Nanobody substitutions against a RelE/ParE family toxin

A proline, the first of two in a row, sat beside a valine in a loop of the target, a RelE/ParE family toxin from a type II toxin-antitoxin system of Alphaproteobacteria. With a leucine from a neighbouring helix, these residues formed the nonpolar part of a site that also held several basic side chains and a pair of aspartates.

Target sequence: MIDEDRFRDQATLRAFLGERVRSLPETVARRAQNKLKLVYAANRLDDLAVPPGNRLEALRGDRRGRWSIRVNEQWRICFGWDGVRAVEIELVDYH

Starting nanobody (VHH, 113 residues): DVQLVESGGGLVQPGGSLRLSCAASESISIYLPMAWYRQGPGEQRELVAVIVGDDLTEYADSVKGRFTISRDNAKNMVYLLMSNLRPEDTAVYYCNRSRREPWGQGTQVTVSS

Predicted starting complex, target first:
Amino acid sequence: MIDEDRFRDQATLRAFLGERVRSLPETVARRAQNKLKLVYAANRLDDLAVPPGNRLEALRGDRRGRWSIRVNEQWRICFGWDGVRAVEIELVDYH
Amino acid sequence: DVQLVESGGGLVQPGGSLRLSCAASESISIYLPMAWYRQGPGEQRELVAVIVGDDLTEYADSVKGRFTISRDNAKNMVYLLMSNLRPEDTAVYYCNRSRREPWGQGTQVTVSS
């Protein structure tokens, strides 16, 4: 059973479920879904450092306590970490 | 505790091929990373290939185009197909869930004429 409350918005949840998201190019959608599934499944933050292309990064400033991984050069997945799992999961266009 | 056992290593000539196998003692979520690493003599262990899900893969630059990671989820197996092997591929190869302790015994690959 998917805990939908862990997602910050409906677009991210739809991308996770493999549903069409108009702002997300089809050429990126499968990769985004796989990485969203990875973020959802992880129970150690260090799991998200693999593969290295994730470029797991702690965010700074007013996003302190949040992390990101890269989907590609434009898209990232941002999330908080509550000690055991990702929360407030968000697929973000970083133009 | 999930146990991972590597096999399929051996002695092969340059240009040859081998397929390594990683047997897991129980089912692992396919959305967590499964990876192959290698450690040459006197070297640090390095990541070689990763698979997430069925088809999200990443490879070290040194093996791109020559190695293929794959999985058979019904059998709890992960594979590394190595082609066009070179002497510098000589190492002990390890599989791992992400990069978690403990590491298995690995399987030796030796590429030599």

All structures described here, and every gain or loss, came from computation and were not measured. Residues are numbered sequentially along each chain, without an antibody numbering scheme. Each trial made one substitution in the template, meaning the best design up to that point, which was initially the starting nanobody.

Trial 1, Ser98→Lys in the binder's CDR3, was predicted to be strongly deleterious. The serine had rested against target Asp47 and hydrogen-bonded to it, whereas the lysine found no lasting partner. Binder Arg99 also lost its salt bridge to target Asp46, and binder Arg100 its hydrogen bond to target Asn43. A positive charge might seem suited to two aspartates, but the long side chain probably did not fit where serine had.

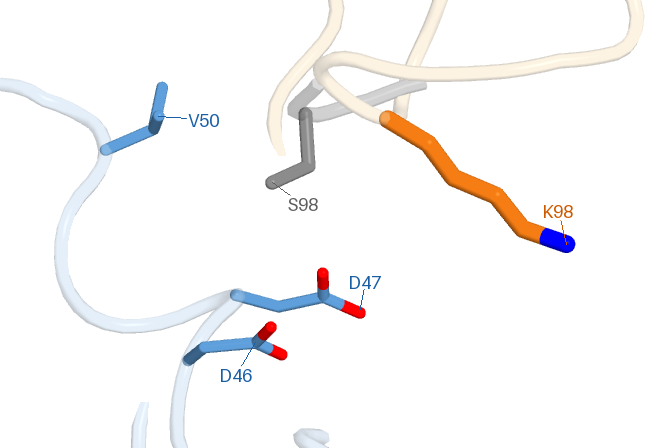
Ser98→Lys, with the old side chain in gray, the new one in orange and target Asp46, Asp47 and Val50 in blue. Here and below, any dashes link polar atoms that lie close in one sampled model; the text goes by what most predictions agree on, which may be fewer bonds.

In trial 2, Tyr31→Leu in CDR1 came out far behind in the prediction. The tyrosine had lain against target Lys37, as aromatic rings often do along the hydrocarbon part of a lysine. The leucine variant could not be placed reliably on the target, so no new contacts were available to explain the loss.

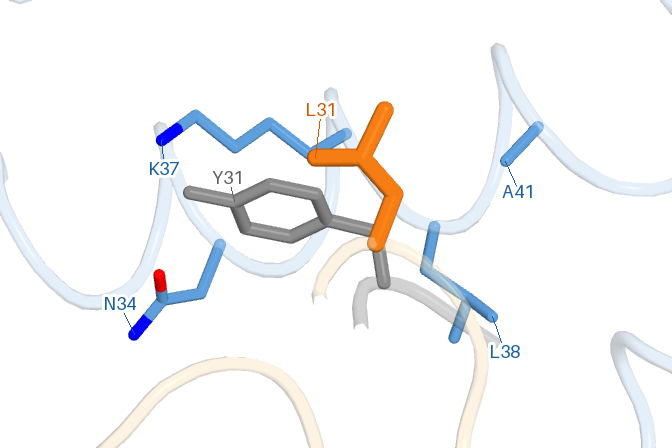
Tyr31→Leu beside target Asn34, Lys37, Leu38 and Ala41.

Ser98→Phe, in trial 3, was markedly inferior by the score. Phenylalanine has no hydroxyl to reproduce the serine's hydrogen bond to target Asp47, and the variant's binding geometry was uncertain. Taken with the lysine result, this suggested that the position tolerated little bulk, whether charged or aromatic.

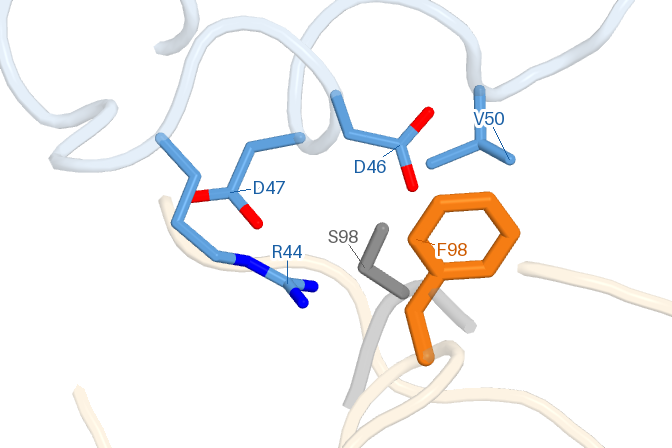
Ser98→Phe with target Arg44, Asp46, Asp47 and Val50.

With Leu56→Thr in CDR2, trial 4, the modelled interaction got much weaker. Leucine had spanned Arg31, Asn34 and Lys35 on the target helix, while threonine made only a hydrogen bond to Asn34. That polar contact apparently could not replace broad packing against the stems of these side chains.

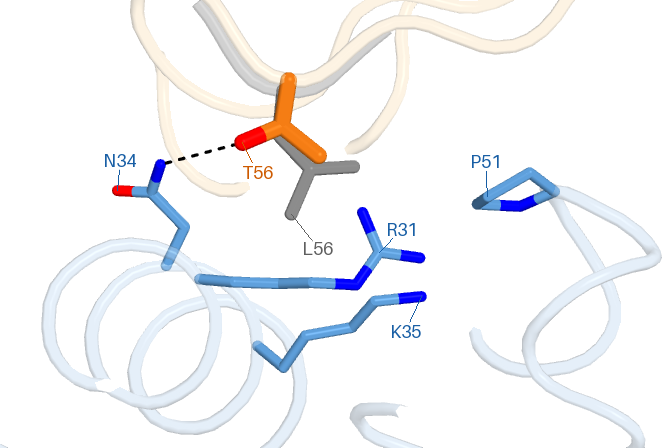
Leu56→Thr near target Arg31, Asn34, Lys35 and Pro51.

Trial 5 made Leu56→Asn, which fell far behind the template in the prediction. No dependable arrangement of the complex emerged to compare with the leucine's packing. Asparagine is roughly leucine's shape but polar, so both substitutions here pointed to a need for hydrophobic surface, even against polar target residues.

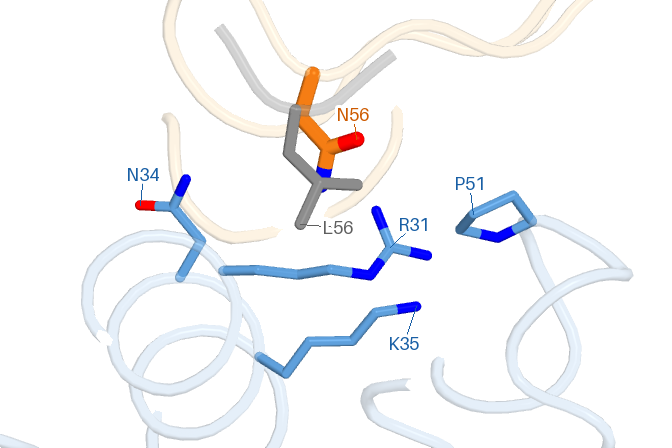
Leu56→Asn with target Arg31, Asn34, Lys35 and Pro51.

Arg99→Tyr in CDR3, trial 6, was predicted to be deleterious. Arginine had both formed a salt bridge with target Asp46 and leaned on target Val50, and tyrosine held no consistent contact. A flexible chain with a charged tip seemed better suited to this boundary between acidic and nonpolar surface.

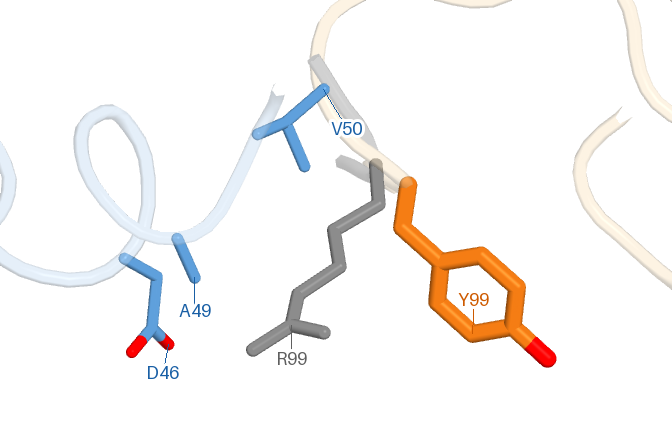
Arg99→Tyr beside target Asp46, Ala49 and Val50.

In trial 7, Val52→Thr in CDR2 was inferior by the score. Both side chains touched target Leu38, so the contacts alone did not account for the difference. Threonine replaces one of valine's methyl groups with a hydroxyl, which may have been costly to bury against a leucine.

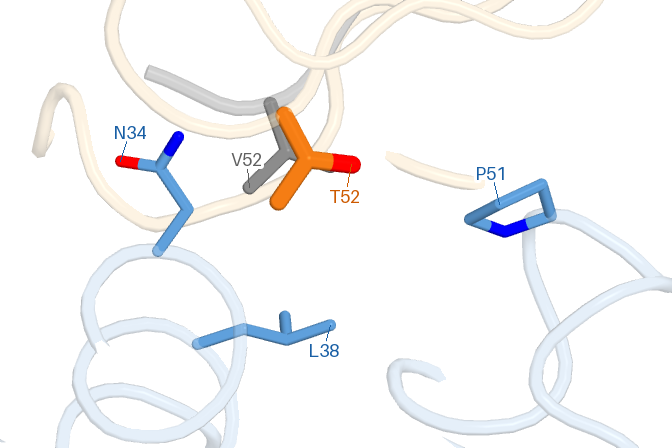
Val52→Thr with target Asn34, Leu38 and Pro51.

Trial 8 introduced Pro33→Lys in CDR1, and the modelled interaction got weaker. Lysine kept the proline's contacts with target Leu38 and Val50 and added hydrogen bonds to the backbone of target Asp47 and Val50. Binder Arg99 gained one to the backbone of target Asp46. However, binder Leu32 left target Ala41, and binder Arg100 lost its hydrogen bond to target Asn43. Accommodating a long, charged residue presumably cost more than the new bonds returned.

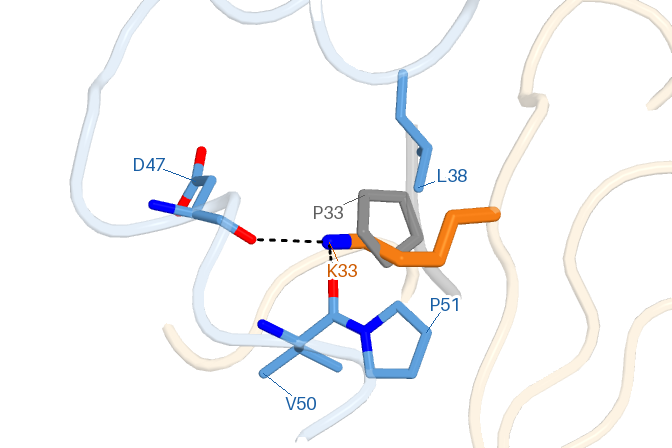
Pro33→Lys among target Leu38, Asp47, Val50 and Pro51.

Arg100→Tyr in CDR3 was predicted to be highly deleterious in trial 9. The arginine had formed a salt bridge with target Asp47, hydrogen-bonded to Asn43 and lain against Arg44 despite their like charges. Tyrosine touched only target Asp46, and binder Arg99 lost its hold on target Asp46 and Val50. The original polar contacts appeared to be worth more than any relief from charge repulsion.

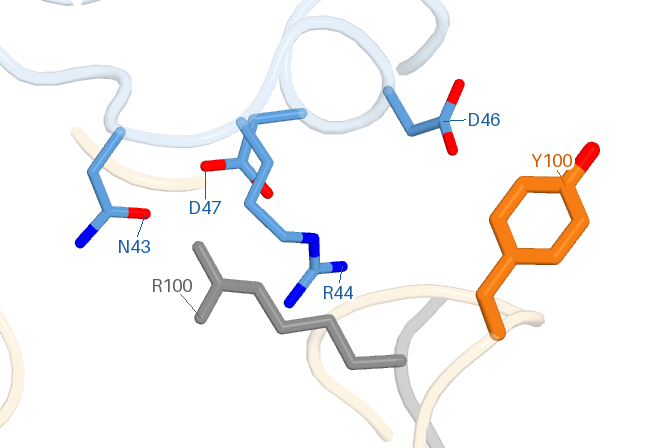
Arg100→Tyr with target Asn43, Arg44, Asp46 and Asp47.

Trial 10, Asp55→Glu in CDR2, came out far behind in the prediction. Glutamate preserved the salt bridge to target Arg30 but not the hydrogen bond to Asn34. In the binder's CDR3, Ser98 gained a hydrogen bond to the backbone of target Asp46, while Arg99 parted from target Asp46 and Val50. The extra methylene may have shifted how the whole nanobody sat.

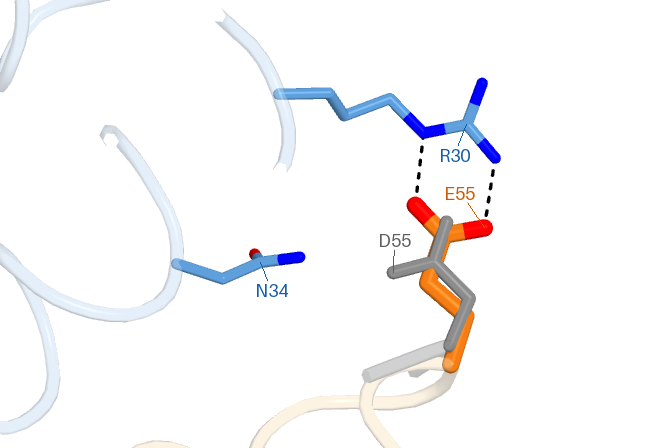
Asp55→Glu beside target Arg30 and Asn34.

For Pro33→Leu, trial 11, the modelled interaction became much weaker. Leucine still met target Leu38 and Val50, but its surroundings rearranged. Binder Leu32 moved from target Ala41 to Lys37 and Leu38, and binder Glu58 gained a salt bridge with target Lys35. Binder Tyr31 lost target Lys37, and the binder's Val50 separated from the target's Val50. As with lysine, a larger residue seemed to displace its neighbours.

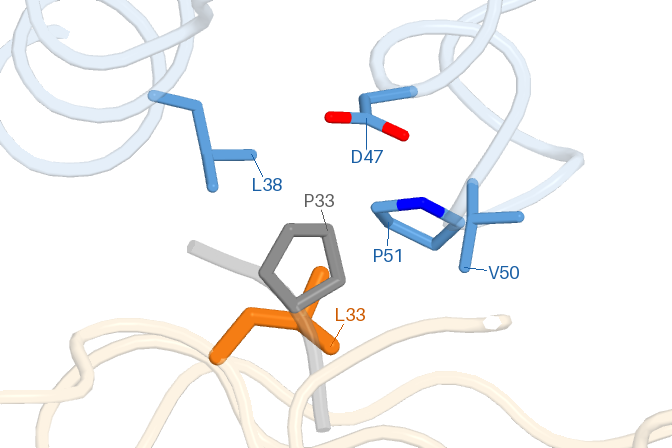
Pro33→Leu with target Leu38, Asp47, Val50 and Pro51.

In trial 12, Glu58→Leu in CDR2 was greatly inferior by the score. Glutamate had rested on target Pro51 and hydrogen-bonded to the backbone of target Gly53. A leucine side chain cannot make that bond, a plausible cause of the loss, although the variant's placement was too uncertain to confirm it.

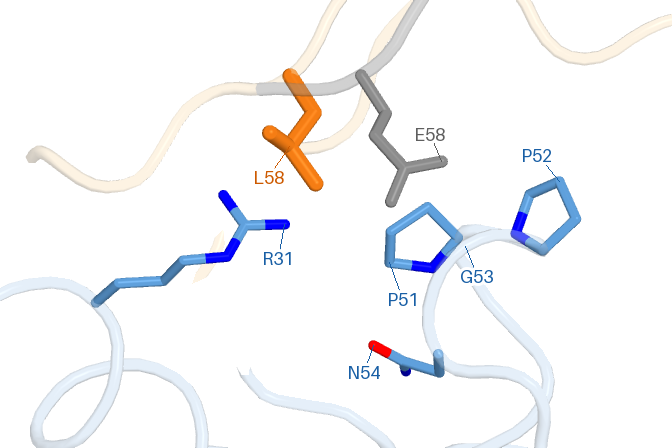
Glu58→Leu near target Arg31, Pro51, Pro52, Gly53 and Asn54.

Trial 13, Val50→Ala in the binder's CDR2, was predicted to be beneficial. Valine had touched target Val50 and Pro51. Alanine kept only Pro51, and binder Glu58 gained contact with target Pro52. Trimming the side chain may have let the proline pair settle more comfortably against the nanobody. This variant became the template.

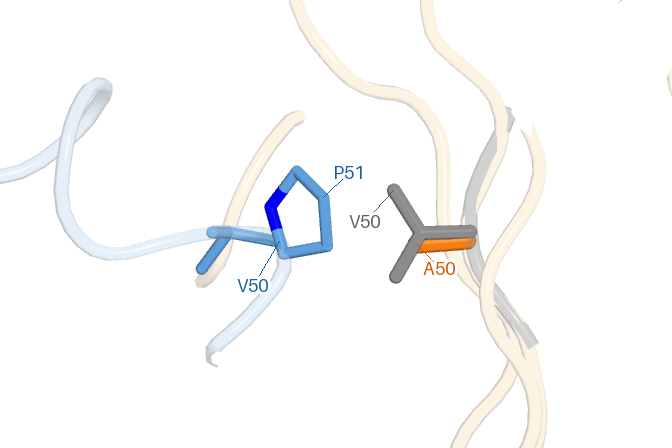
Binder Val50→Ala facing target Val50 and Pro51.

Pro33→Ala, in trial 14, came out ahead in the prediction. Where proline had pressed against target Leu38 and Val50, alanine only grazed those residues and Pro51. Binder Val52 gained contact with target Pro51, while binder Leu32 lost target Ala41. Alongside the lysine and leucine results on the earlier template, this suggested that the target's nonpolar patch needed room. Ala33 was carried forward with Ala50.

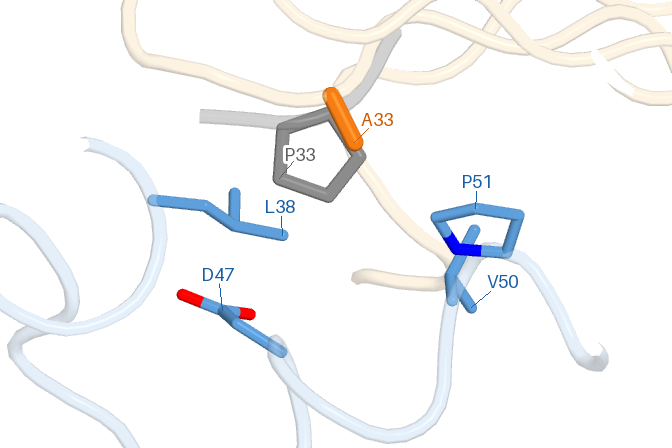
Pro33→Ala beside target Leu38, Asp47, Val50 and Pro51.

In trial 15, Gly53→Asp in the binder's CDR2 made the modelled interaction much weaker. Glycine had no persistent target contact, and aspartate formed salt bridges with target Arg30 and Lys37. Across the interface, though, binder Arg99 lost both its salt bridge to target Asp46 and its packing against target Val50. The new pairings may have drawn the nanobody out of position, or the loop may have needed glycine's backbone freedom.

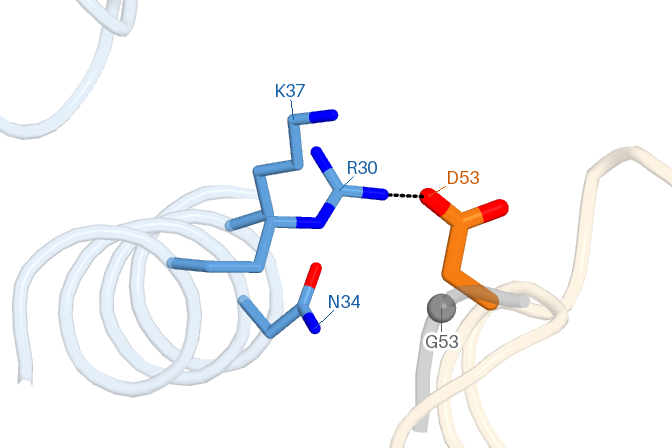
Binder Gly53→Asp with target Arg30, Asn34 and Lys37.

Ser29→Asp in CDR1, trial 16, was superior by the score. Serine had made no regular contact with the target, and aspartate merely brushed target Ala41, so the contacts did not explain the gain. Longer-range attraction to the site's basic residues was one possibility. Asp29 joined Ala33 and Ala50 in the template.

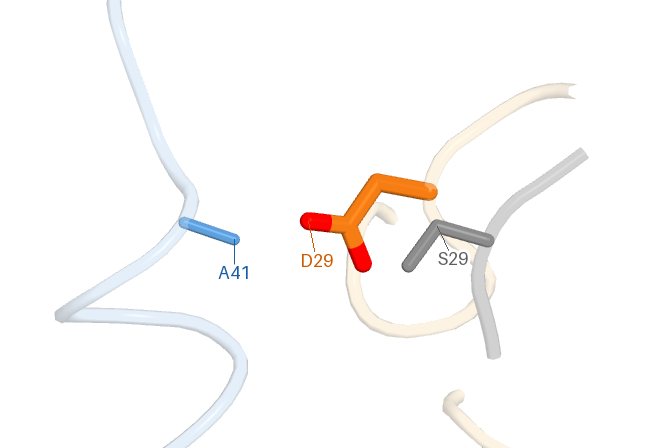
Ser29→Asp near target Ala41.

Trial 17 made Asp55→Gln, which was predicted to be deleterious. Aspartate had lain against target Arg30, formed a salt bridge with it and hydrogen-bonded to Asn34, and glutamine maintained none of this. Since glutamate had also lost ground on an earlier template, the short reach of aspartate probably mattered along with its charge.

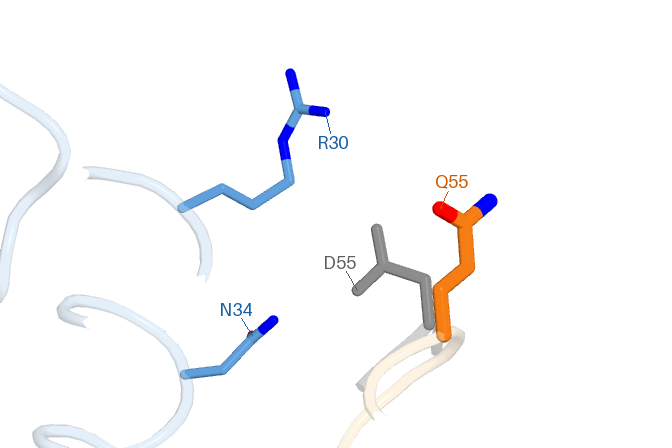
Asp55→Gln with target Arg30 and Asn34.

In trial 18, Tyr31→Leu was applied to the updated template and came out behind in the prediction. Here tyrosine had covered target Asn34 and Lys37. Leucine made no sustained contact, and binder Leu32 lost the packing it had by then acquired against target Asp47. Losses in two backgrounds suggested that the larger aromatic side chain was needed to reach the helix.

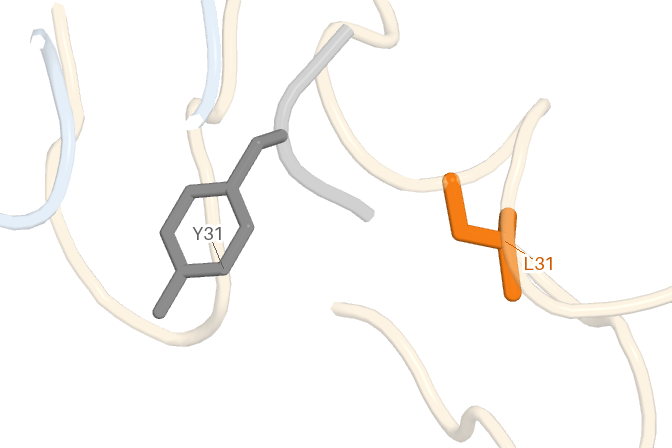
Tyr31→Leu, with the old binder laid onto the new pose and no target residue close enough to be drawn.

Glu58→Asp, in trial 19, was far inferior by the score. Aspartate retained both the contact with target Pro51 and the hydrogen bond to the backbone of target Gly53, but binder Ser98 lost its hydrogen bond to the backbone of target Asp47. The local contacts did not explain so large a drop. Keeping them with a shorter side chain may have strained the fit elsewhere.

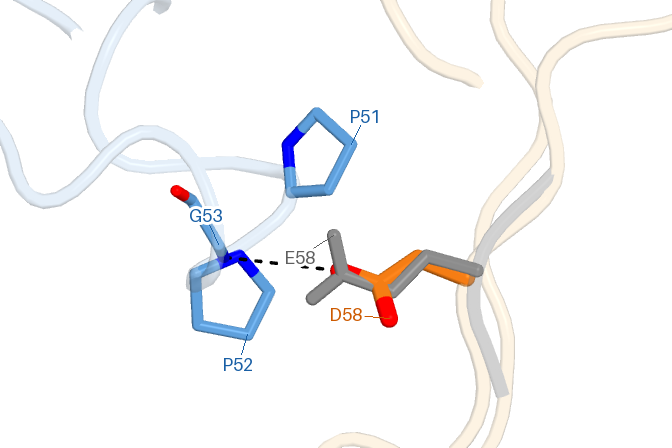
Glu58→Asp beside target Pro51, Pro52 and Gly53.

The best design overall was the template from trial 16, carrying Ser29→Asp/Pro33→Ala/Val50→Ala. It came out far ahead of the starting nanobody in the prediction, and its interface was modelled with confidence.

Final sequence: DVQLVESGGGLVQPGGSLRLSCAASESIDIYLAMAWYRQGPGEQRELVAAIVGDDLTEYADSVKGRFTISRDNAKNMVYLLMSNLRPEDTAVYYCNRSRREPWGQGTQVTVSS

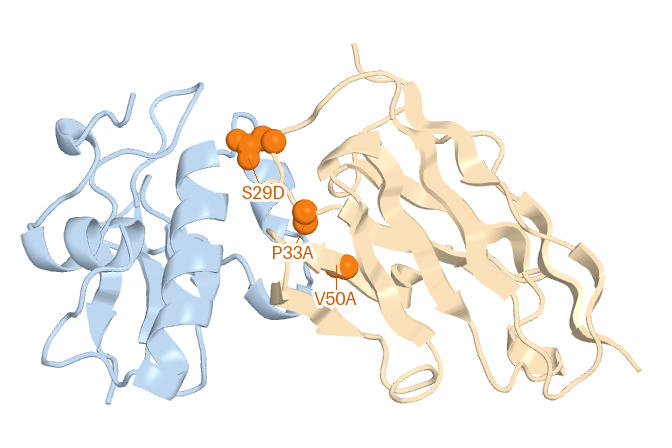
The whole final complex, with the target in pale blue, the binder in pale orange and the side chains changed by Ser29→Asp/Pro33→Ala/Val50→Ala as orange spheres.

Against this target, the predictions favored compact nonpolar residues opposite the patch formed by target Leu38, Val50, Pro51 and Pro52. That meant alanine at binder positions 33 and 50 and valine at 52, with the untested framework Leu47 covering target Pro52. Along the target helix from Arg30 to Lys37, they favored an aromatic Tyr31, a hydrophobic Leu56 and a short, acidic Asp55 on the binder. Binder position 58 did best with the full length of glutamate, reaching the backbone of target Gly53. Opposite target Asp46 and Asp47, the preferred CDR3 had a small, hydrogen-bonding Ser98 followed by Arg99 and Arg100. Aspartate was also favored at binder position 29, for no clear structural reason.

The changes to avoid in the binder, by the same predictions, were added bulk at 33 or 98, polar replacements at 52 or 56, leucine at 31, tyrosine at 99 or 100, aspartate at 53, and altered length or charge at 55 or 58. New salt bridges and hydrogen bonds were a poor guide on their own, since variants that gained them while losing established contacts elsewhere were predicted to bind more weakly.